Student: The target is the bacterial Holliday junction branch migration subunit RuvA: MIDFVEGELAAFSPTHLVVNVGGIGLHLSIPLSSFDTSKQQGERVRYLTHLHVREDIFALYGFATEAERALFRMLIGVSGIGPPMAQKVLSGISLGDFVDLLETGDAKGLTRIKGIGTKTAQRLVLELKDRVGDIAAGDRSNGKPDSEPSSIVGEATAALIGLGSNPGQARRIVEQVAENGDLTVEEIIKEALRNI

The starting antibody Fv is: VH: QVQLVQSGAEVKKPGASVKVSCKASGYTFTYSVINWMRQAPGQGLEWMGWILVKYGIDTYADKFQGRVTFTLDTSISTAYMELSRLRSDDTAVYYCARQRLGPFTTSALDIWGQGTLVTVSS VL: DVVMTQSPLSLPVTLGQPASISCRSSQSLLSSDGKNLLHWYLQKPGQSPQLLIYEASNRYSGVPDRFSGSGSGTDFTLKISRVEAEDVGVYYCMQNSNFRYTFGQGTKLEIK

Predicted structure:
């Protein structure tokens, strides 16, 4: 229906945006994860959307990334979870932490999200844990392209951390190795492992 | 359904080599690490090494360095472990196990293959 | 390499009673992000090992809540609040820090 909204930012807050599209102000409800304090009124912006339609309501939900929207759509597909609750989930926990809790089946961890009780947490794990891996695979670089320099350093650092390096040590080693040229992720990991 | 399926049991003579396969299904193979372990009869688990699937980068335990090689065929989502110059004390069940990388994972060996018995006898 | 020491190595327990298994590492397993790179596995008779607890205290999917993990740094404990017949097997701790991984010796849990 409406896949995205692009136009000039007319108003914004932690919970909503208004985007001016050709003289039409579209109100987008956003999760806290999509709120960006660096945005300025009048700036051209583009947000992915999900249109929620009931007999007496039309609501646009806005998202900064496809991963956020995909998770929102998975959440509202769960019995007992509507758009307001899905937005609270996205606002109450990082995407990465939420996906980890689902994949590992940690329902107790999910109850730390405000408004999520034990029964809802158990239902989330039951219905979503096998489906959420697709989002994780698609958002490995935290929304950045793999070919960007920060994506290369980020991917190499994440690999070293996953293999057992301390995060601070991993970051230092990767940055030192990357200083010496245009290295690929593979070359950075190999060189970092030599320094162990 | 996420699973690792290993090749069948093998009987080898001392001095031979064995190659055990580990076929992955139900998840994205390239975004994982495959670890190899073995367990001699009546003994504990012993880590042999890992291979980072996306880049083919491997690390081996010191005990196996020079005798073990990990390889991949990503077109069929399969990892291999080859152990050469077999001795009778290499008789064990050999396991592969998945380790996923990134912030969305347990960091542990969360899915294990069924094991492959390798018997080395004269 | 990091040495992982489990105690006890043999643990006979009466059904319905608690059990506790200790694991000690020769080096700290606490990462700078606050995670302990220590995991617990159960190998039931005739089966492959299965993940129980990851990162010291998190239960894996499908693991009953009678299992709990605790500890930090070098000393870790797995507890079973009420042992059931299906809990029989060998328990291993494992560390995956610093690129080279090691297991504890195993603790064999048996019903008296």
């Amino acid at each position: 229906m409406i896949d995205f909204v692009e136009g000039e930012l007319a108003a914004f807050s932690p919970t909503h945006l208004v985007v001016n599209v050709g003289g039409i102000g579209l109100h987008l409800s956003i999760p806290l994860s999509s709120f960006d304090t660096s945005k300025q009124q009048g700036e051209r912006v583009r947000y992915l959307t999900h249109l929620h339609v009931r007999e007496d309501i039309f609501a646009l939900y806005g998202f900064a990334t496809e991963a956020e929207r995909a998770l929102f759509r998975m959440l509202i597909g769960v019995s007992g979870i509507g758009p307001p609750m899905a937005q609270k989930v996205l606002s109450g926990i990082s995407l990465g932490d939420f996906v980890d809790l689902l994949e590992t089946g940690d329902a107790k961890g999910l109850t730390r999200i405000k408004g999520i009780g034990t029964k809802t947490a158990q239902r989330l794990v039951l219905e979503l844990k096998d489906r959420v891996g697709d989002i994780a695979a698609g958002d490995r670089s935290n929304g950045k392209p793999d070919s960007e320099p920060s994506s290369i350093v980020g991917e190499a650092t994440a690999a070293l951390i996953g293999l057992g390096s301390n995060p601070g040590q991993a970051r230092r080693i990767v940055e030192q190795v990357a200083e010496n040229g245009d290295l690929t992720v593979e070359e950075i990991i190999k060189e970092a492992l030599r320094n162990i | 359904q996420v699973q690792l399926v290993q090749s069948g049991a093998e009987v080898k003579k001392p001095g031979a080599s064995v190659k055990v396969s580990c076929k992955a299904s139900g998840y994205t193979f390239t975004y994982s690490v495959i670890n190899w372990m073995r367990q001699a009869p009546g003994q504990g688990l012993e880590w042999m090494g890992w291979i980072l699937v996306k880049y083919g980068i491997d690390t081996y335990a010191d005990k196996f360095q020079g005798r073990v090689t990990f390889t991949l065929d990503t077109s069929i989502s399969t990892a291999y472990m080859e152990l050469s110059r077999l001795r009778s004390d290499d008789t064990a069940v050999y396991y592969c196990a998945r380790q996923r990388l990134g912030p969305f994972t347990t960091s542990a060996l969360d899915i294990w293959g069924q094991g492959t018995l390798v018997t080395v006898s004269s | 390499d990091v040495v992982m020491t489990q105690s006890p190595l043999s643990l006979p327990v009466t059904l319905g009673q608690p059990a506790s298994i200790s694991c000690r590492s020769s080096q700290s397993l606490l990462s700078s992000d606050g995670k302990n790179l220590l995991h617990w596995y159960l190998q039931k008779p005739g089966q492959s090992p299965q993940l129980l607890i990851y990162e010291a205290s998190n239960r894996y999917s499908g693991v009953p809540d009678r299992f709990s993990g605790s500890g930090s740094g070098t000393d870790f404990t797995l507890k079973i609040s009420r042992v059931e017949a299906e809990d029989v097997g060998v328990y291993y701790c494992m560390q995956n820090s610093n690129f080279r991984y090691t297991f504890g010796q195993g603790t064999k849990l048996e019903i008296k």

How does it sit?

Tutor: All structures and binding outcomes here are computed, not measured. HC and LC mark the binder's heavy and light chains, each numbered sequentially. HC Val33, Trp50 and Leu101 gather around target Leu163, as do LC Phe99 and Tyr101. CDR-H2 meets target Glu155 and the helix carrying Ile189, while CDR-L1 lies along target Gly164 to Pro167.

Student: The first step combines HC Tyr31Phe, LC Ser31Asn and LC Ser32Ala. The tyrosine has no stable contact, and both serines hydrogen-bond to target Asn166. Is this a gain or a loss for binding, in your view?

Tutor: A predicted loss, so the start remains the running best. The variant has no reliable pose. Disturbing the bonds to target Asn166 may be responsible, but the mutations aren't separated.

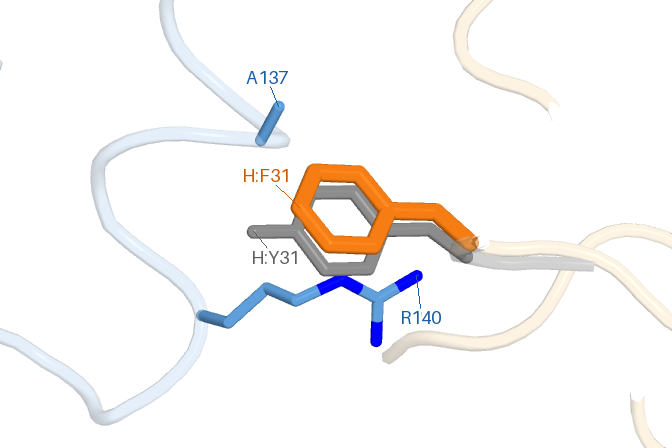
HC Tyr31Phe is overlaid on the earlier pose near target Ala137 and Arg140, with the old side chain gray, the new one orange and target residues blue. Each close-up shows one of several predicted models, with close polar atoms joined by dashes; the text counts only contacts that most of the models share.

Student: LC Ser32Asp changes the serine whose backbone bonds to target Asn166. Does it gain or lose affinity?

Tutor: It gains predicted affinity and becomes the running best. The pose shifts, and aspartate keeps that bond, rests against target Asn166 and Pro167, and hydrogen-bonds to the Gly168 backbone. HC Phe104 also reaches target Ala67. Carboxylates suit the exposed backbone amides at the start of a helix, which probably helps here.

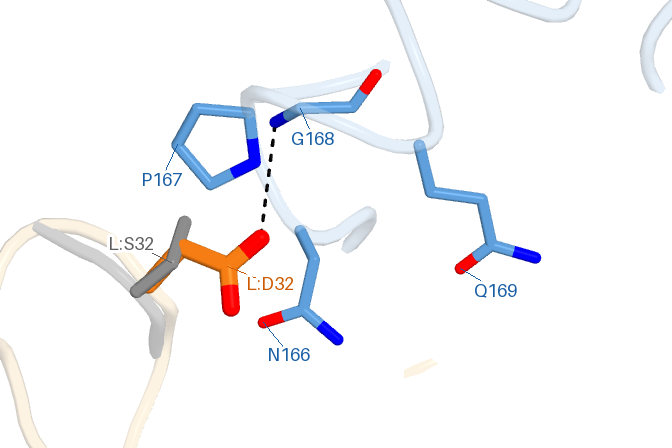
LC Ser32Asp is shown in the new pose with target Asn166, Pro167, Gly168 and Gln169.

Student: In CDR-L3, LC Phe99 nestles among target Leu160, Leu163, Ser165, Leu193 and Ile196. Does LC Phe99Tyr improve binding, or is it a liability?

Tutor: Neither; it is modelled as neutral and isn't kept. Tyrosine holds the same contacts and adds a hydrogen bond to target Ser165, which may only repay the cost of stripping water from its hydroxyl.

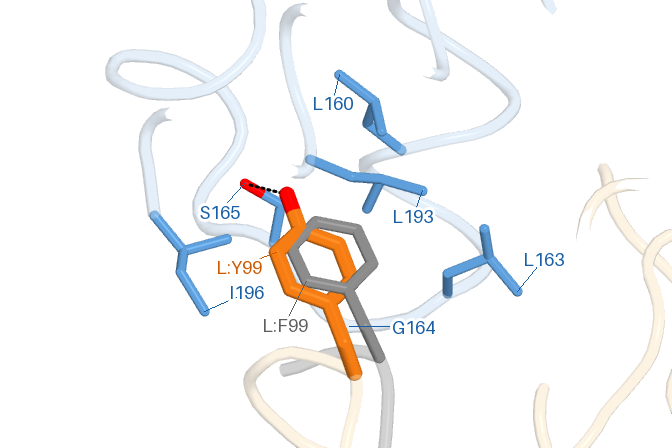
LC Phe99Tyr is shown among target Leu160, Leu163, Ser165, Leu193 and Ile196.

Student: HC Tyr55, in CDR-H2, hydrogen-bonds to target Glu155 and lies against Val185, Glu186 and Ile189. Is HC Tyr55Asn likely to harm binding?

Tutor: Yes, the predicted harm is large, so tyrosine stays. No dependable pose emerges. Asparagine is probably too short to cover that helix surface.

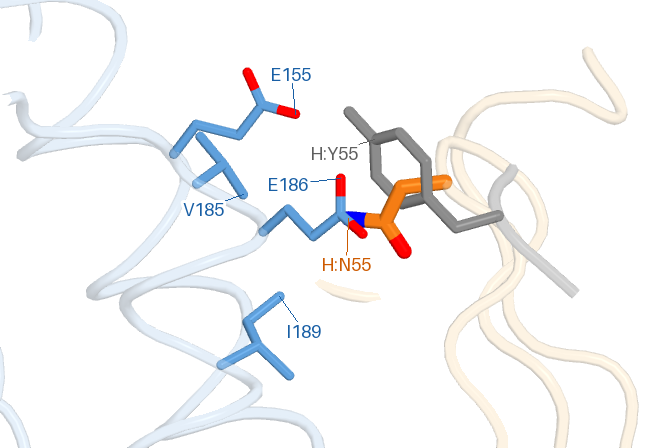
HC Tyr55Asn appears beside target Glu155, Val185, Glu186 and Ile189.

Student: Should I prioritize HC Gly26Asn with LC Ser97Arg and LC Phe99Pro? The glycine grazes target Glu103 and Thr104, the serine grazes target Gly164, and the phenylalanine occupies its hydrophobic patch.

Tutor: No, deprioritize it; predicted binding falls sharply, and the binder can't be placed with confidence. Proline could both remove packing and distort CDR-L3, though either companion may contribute.

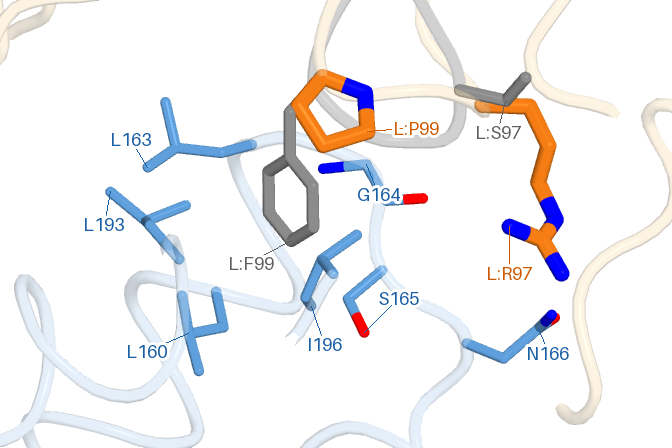
LC Phe99Pro and Ser97Arg are overlaid on the earlier pose near target Leu163, Gly164 and Leu193.

Student: Next come HC Tyr31Asp and LC Asp32Ser. In the running best, the tyrosine touches target Ala136 and Ala137, and the aspartate holds target Asn166 to Gly168. Gain or loss?

Tutor: Seemingly a loss, going by the prediction, so neither is kept. HC Asp31 finds no lasting partner, and the serine retains only its backbone bond to target Asn166. In the shifted pose, HC Phe104 trades target Ala67 for Ile93 and Arg112, and HC Pro103 bonds to that arginine. The loss fits the earlier benefit of LC Asp32.

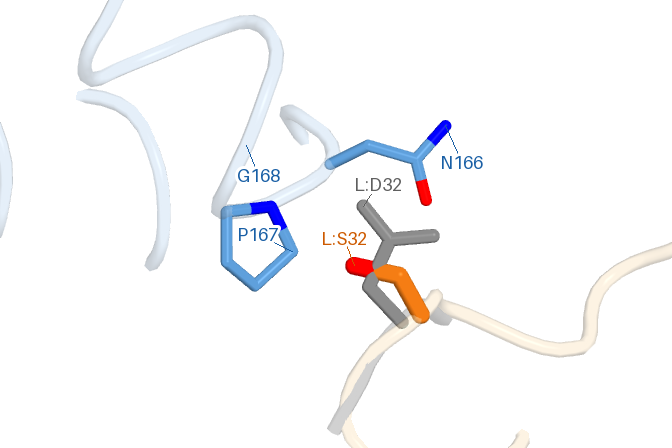
LC Asp32Ser is shown in the new pose with target Asn166, Pro167 and Gly168.

Student: HC Lys54 forms salt bridges with target Asp146 and Glu155, HC Ile57 contacts target Glu186, Ile189 and Lys190, and HC Leu101 contacts target Ala159, Gly162 and Leu163. Does combining HC Lys54Tyr, Ile57His and Leu101Val gain or lose affinity?

Tutor: It loses a great deal of predicted affinity and is dropped. Without a trustworthy pose, I can only infer that removing a charge while altering two hydrophobic contacts is too disruptive.

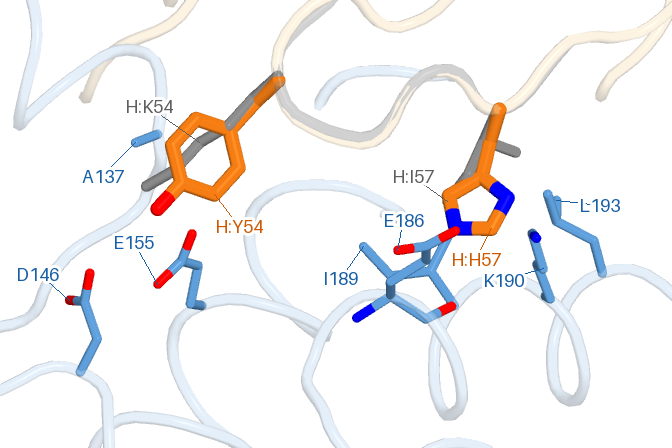
HC Ile57His and Lys54Tyr are overlaid on the earlier pose near target Asp146, Glu155, Glu186 and Ile189.

Student: Do HC Tyr55Glu, HC Gly102Leu and LC Leu37Trp together help or hinder? The tyrosine spans target Glu155 and the Ile189 helix, the glycine has no regular contact, and the leucine touches target Gly164.

Tutor: Neither; computed binding is about level, and the running best stands. Glutamate keeps the helix packing and pairs with target Arg140, but sits near the like-charged Glu155. The new leucine reaches target Ala136, tryptophan still covers target Gly164, and LC Ser31 loses its hydrogen bond. Gains and costs may cancel.

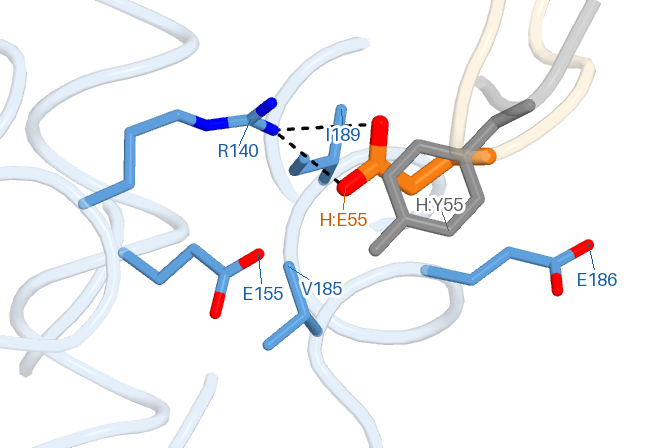
HC Tyr55Glu appears with target Arg140, Glu155, Val185, Glu186 and Ile189.

Student: LC Asp33 leans on target Pro167. Is LC Asp33Asn likely to be harmful?

Tutor: No, it is expected to be neutral, and aspartate stays. Asparagine makes the same contact, so the charge seems dispensable. Elsewhere, HC Phe104 bonds to target Gly96 and LC Tyr54 to target Asp97, while HC Leu101 leaves target Ala159.

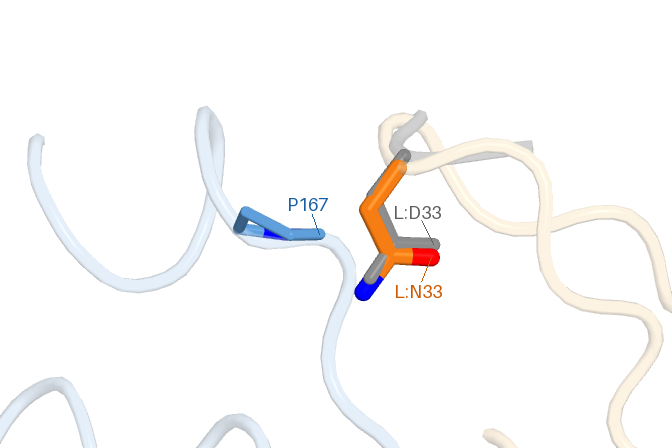
LC Asp33Asn is shown in the new pose beside target Pro167.

Student: Should I prioritize HC Lys54Val with LC Ser61Arg? The lysine pairs with target Asp146 and Glu155, while the CDR-L2 serine has no settled partner.

Tutor: No, deprioritize it; predicted binding falls. Valine loses both salt bridges, and arginine forms one with target Asp100. The new pair apparently can't replace what the lysine provides.

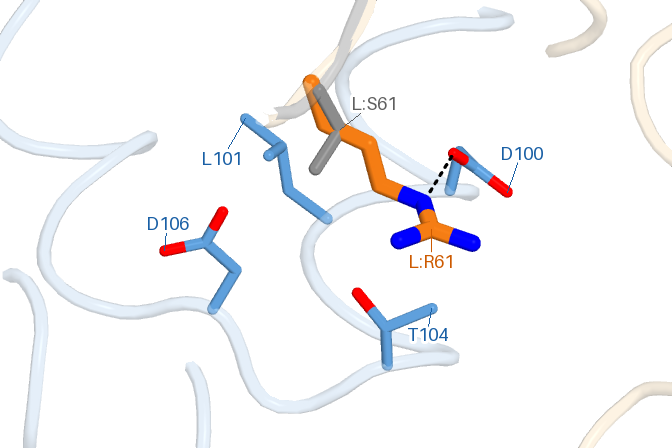
LC Ser61Arg is shown in the new pose near target Asp100, Leu101, Thr104 and Asp106.

Student: HC Phe104Gly removes a CDR-H3 ring that touches target Ala67, Ala70 and Ile135. Is that a gain or a loss?

Tutor: Seemingly a wash in the prediction, and it isn't carried forward. Glycine makes no persistent contact. The ring's partners vary between poses, which suggests it is a loose contact that contributes little.

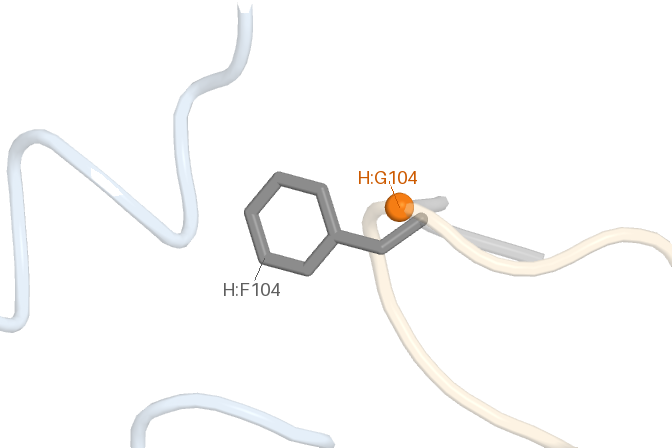
HC Phe104Gly is shown in the new pose, with no target residue near enough to draw.

Student: HC Phe104Leu replaces that same ring, and HC Ile57Val trims the residue against target Glu186, Ile189 and Lys190. Does the pair gain or lose affinity?

Tutor: Neither; predicted affinity is about unchanged, as is the running best. Valine preserves the helix contacts, and leucine moves to target Leu71, Met74 and Val132. Extra packing elsewhere, including HC Leu101 on target Ile135, brings no evident benefit. Both positions appear to tolerate a smaller hydrophobic residue.

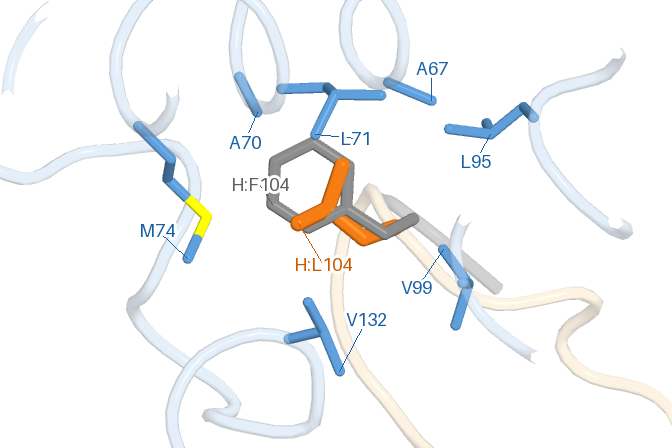
HC Phe104Leu appears among target Ala67, Ala70, Leu71, Met74 and Val132.

Student: Does LC Ser31Arg with LC Phe99Met improve binding, or is it a liability? The serine bonds to target Asn166, and the phenylalanine covers the patch around target Leu163 and Leu193.

Tutor: It improves predicted binding and becomes the running best. Arginine hydrogen-bonds to the backbone of target Ile161 and lies along Ser165 to Pro167, while methionine keeps the ring's partners. The pose shifts, separating HC Leu101 from target Ala159 and breaking the backbone bond between LC Asn98 and target Gly164. Arginine's reach is a plausible cause, but neither mutation is tested alone.

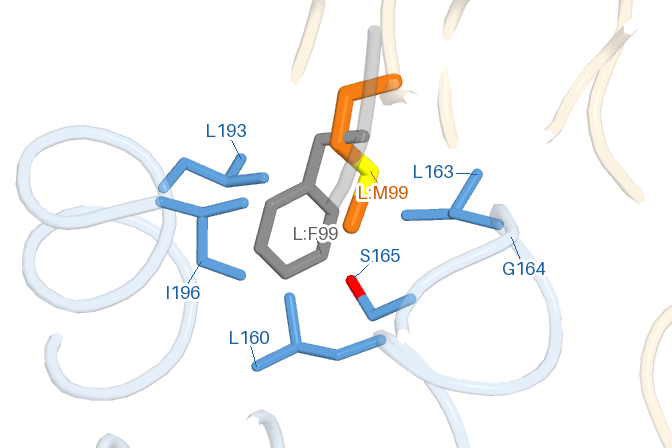
LC Phe99Met appears among target Leu160, Leu163, Ser165, Leu193 and Ile196.

Student: Are HC Tyr31Asn, HC Pro103Ser and LC Met99Val together likely to be harmful? Only the methionine now has stable contacts, on that same patch.

Tutor: No, they are predicted to be beneficial, and all join the running best. The pose moves again. Valine touches target Leu163 and Leu193 and makes a backbone-to-backbone bond with Leu163. LC Asn98 regains its bond, and HC Leu52 meets target Ile189. The new asparagine and serine only brush target Arg140 and Asp97, respectively. A compact valine may let CDR-L3 settle closer, though the credit belongs to the set.

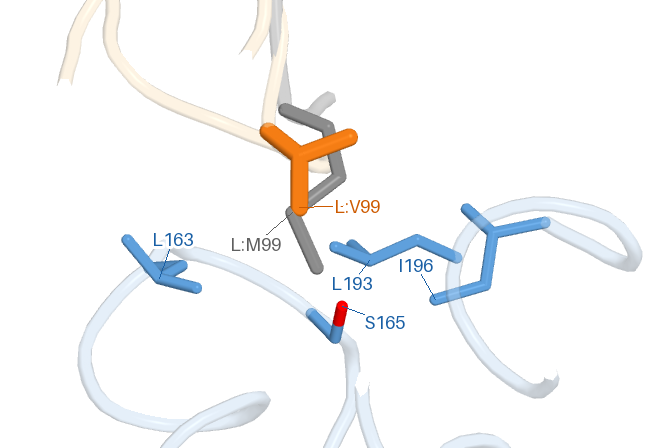
LC Met99Val is shown in the new pose with target Leu163, Ser165, Leu193 and Ile196.

Student: Should I prioritize LC Leu37Asp, Tyr60Ser and Asn96Gly together? The leucine rests on target Gly164, the tyrosine has no consistent contact, and the asparagine skims target Leu163 and Gly164.

Tutor: No, leave them out; expected binding falls. Aspartate hardly reaches target Gly164, while the other two sites' contacts are unchanged. LC Arg31 loses target Ile161 and Ser165, and HC Leu101 loses target Gly162. A charge in place of leucine may unsettle its neighbours.

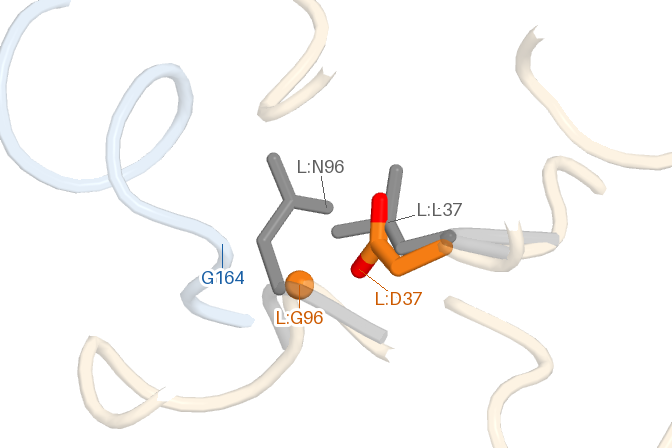
LC Asn96Gly and Leu37Asp are shown in the new pose beside target Gly164.

Student: LC Val99Phe replaces the valine that bonds to target Leu163 and touches Leu193. Gain or loss?

Tutor: A computed loss, so valine stays. Phenylalanine recovers the wider patch but lacks the backbone bond. HC Trp50 also loses target Leu193, HC Leu52 loses target Ile189, and LC Arg31 loses target Ser165. In this setting, the ring's bulk probably holds the surrounding loops away.

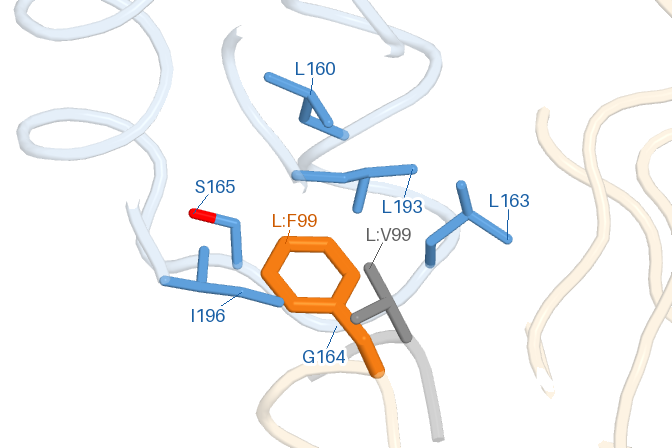
LC Val99Phe appears among target Leu160, Leu163, Ser165, Leu193 and Ile196.

Student: Which design is best overall?

Tutor: The one carrying HC Tyr31Asn and Pro103Ser with LC Ser31Arg, Ser32Asp and Phe99Val. It is predicted to bind far better than the start, with a confidently modelled interface: VH: QVQLVQSGAEVKKPGASVKVSCKASGYTFTNSVINWMRQAPGQGLEWMGWILVKYGIDTYADKFQGRVTFTLDTSISTAYMELSRLRSDDTAVYYCARQRLGSFTTSALDIWGQGTLVTVSS VL: DVVMTQSPLSLPVTLGQPASISCRSSQSLLRDDGKNLLHWYLQKPGQSPQLLIYEASNRYSGVPDRFSGSGSGTDFTLKISRVEAEDVGVYYCMQNSNVRYTFGQGTKLEIK

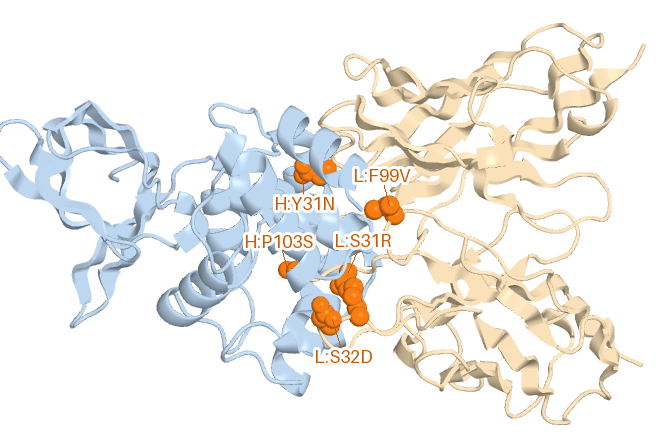
The whole final complex shows the target in pale blue and the binder in pale orange, with side chains that differ from the start as orange spheres.

Student: What does this target want from a binder?

Tutor: The predictions favor a close fit along target Ile161 to Gly168. Hydrophobic HC Val33, Trp50 and Leu101 surround target Leu163, while HC Gln99, LC Asn98 and LC Tyr101 bond to the nearby backbone. The light chain does best with aspartate at 32, compact valine over phenylalanine at 99 and, less certainly, arginine at 31.

In CDR-H2, the predictions favor a positive HC Lys54 facing target Glu155, a side chain at HC 55 long enough to cover the Ile189 helix, and isoleucine or valine at HC 57. HC 104 is forgiving, and extra contacts alone promise little. Asparagine at HC 55 is the clearest thing to avoid. On the weaker evidence of combined mutations, the predictions also discourage removing the HC 54 charge, proline at LC 99 and aspartate at LC 37.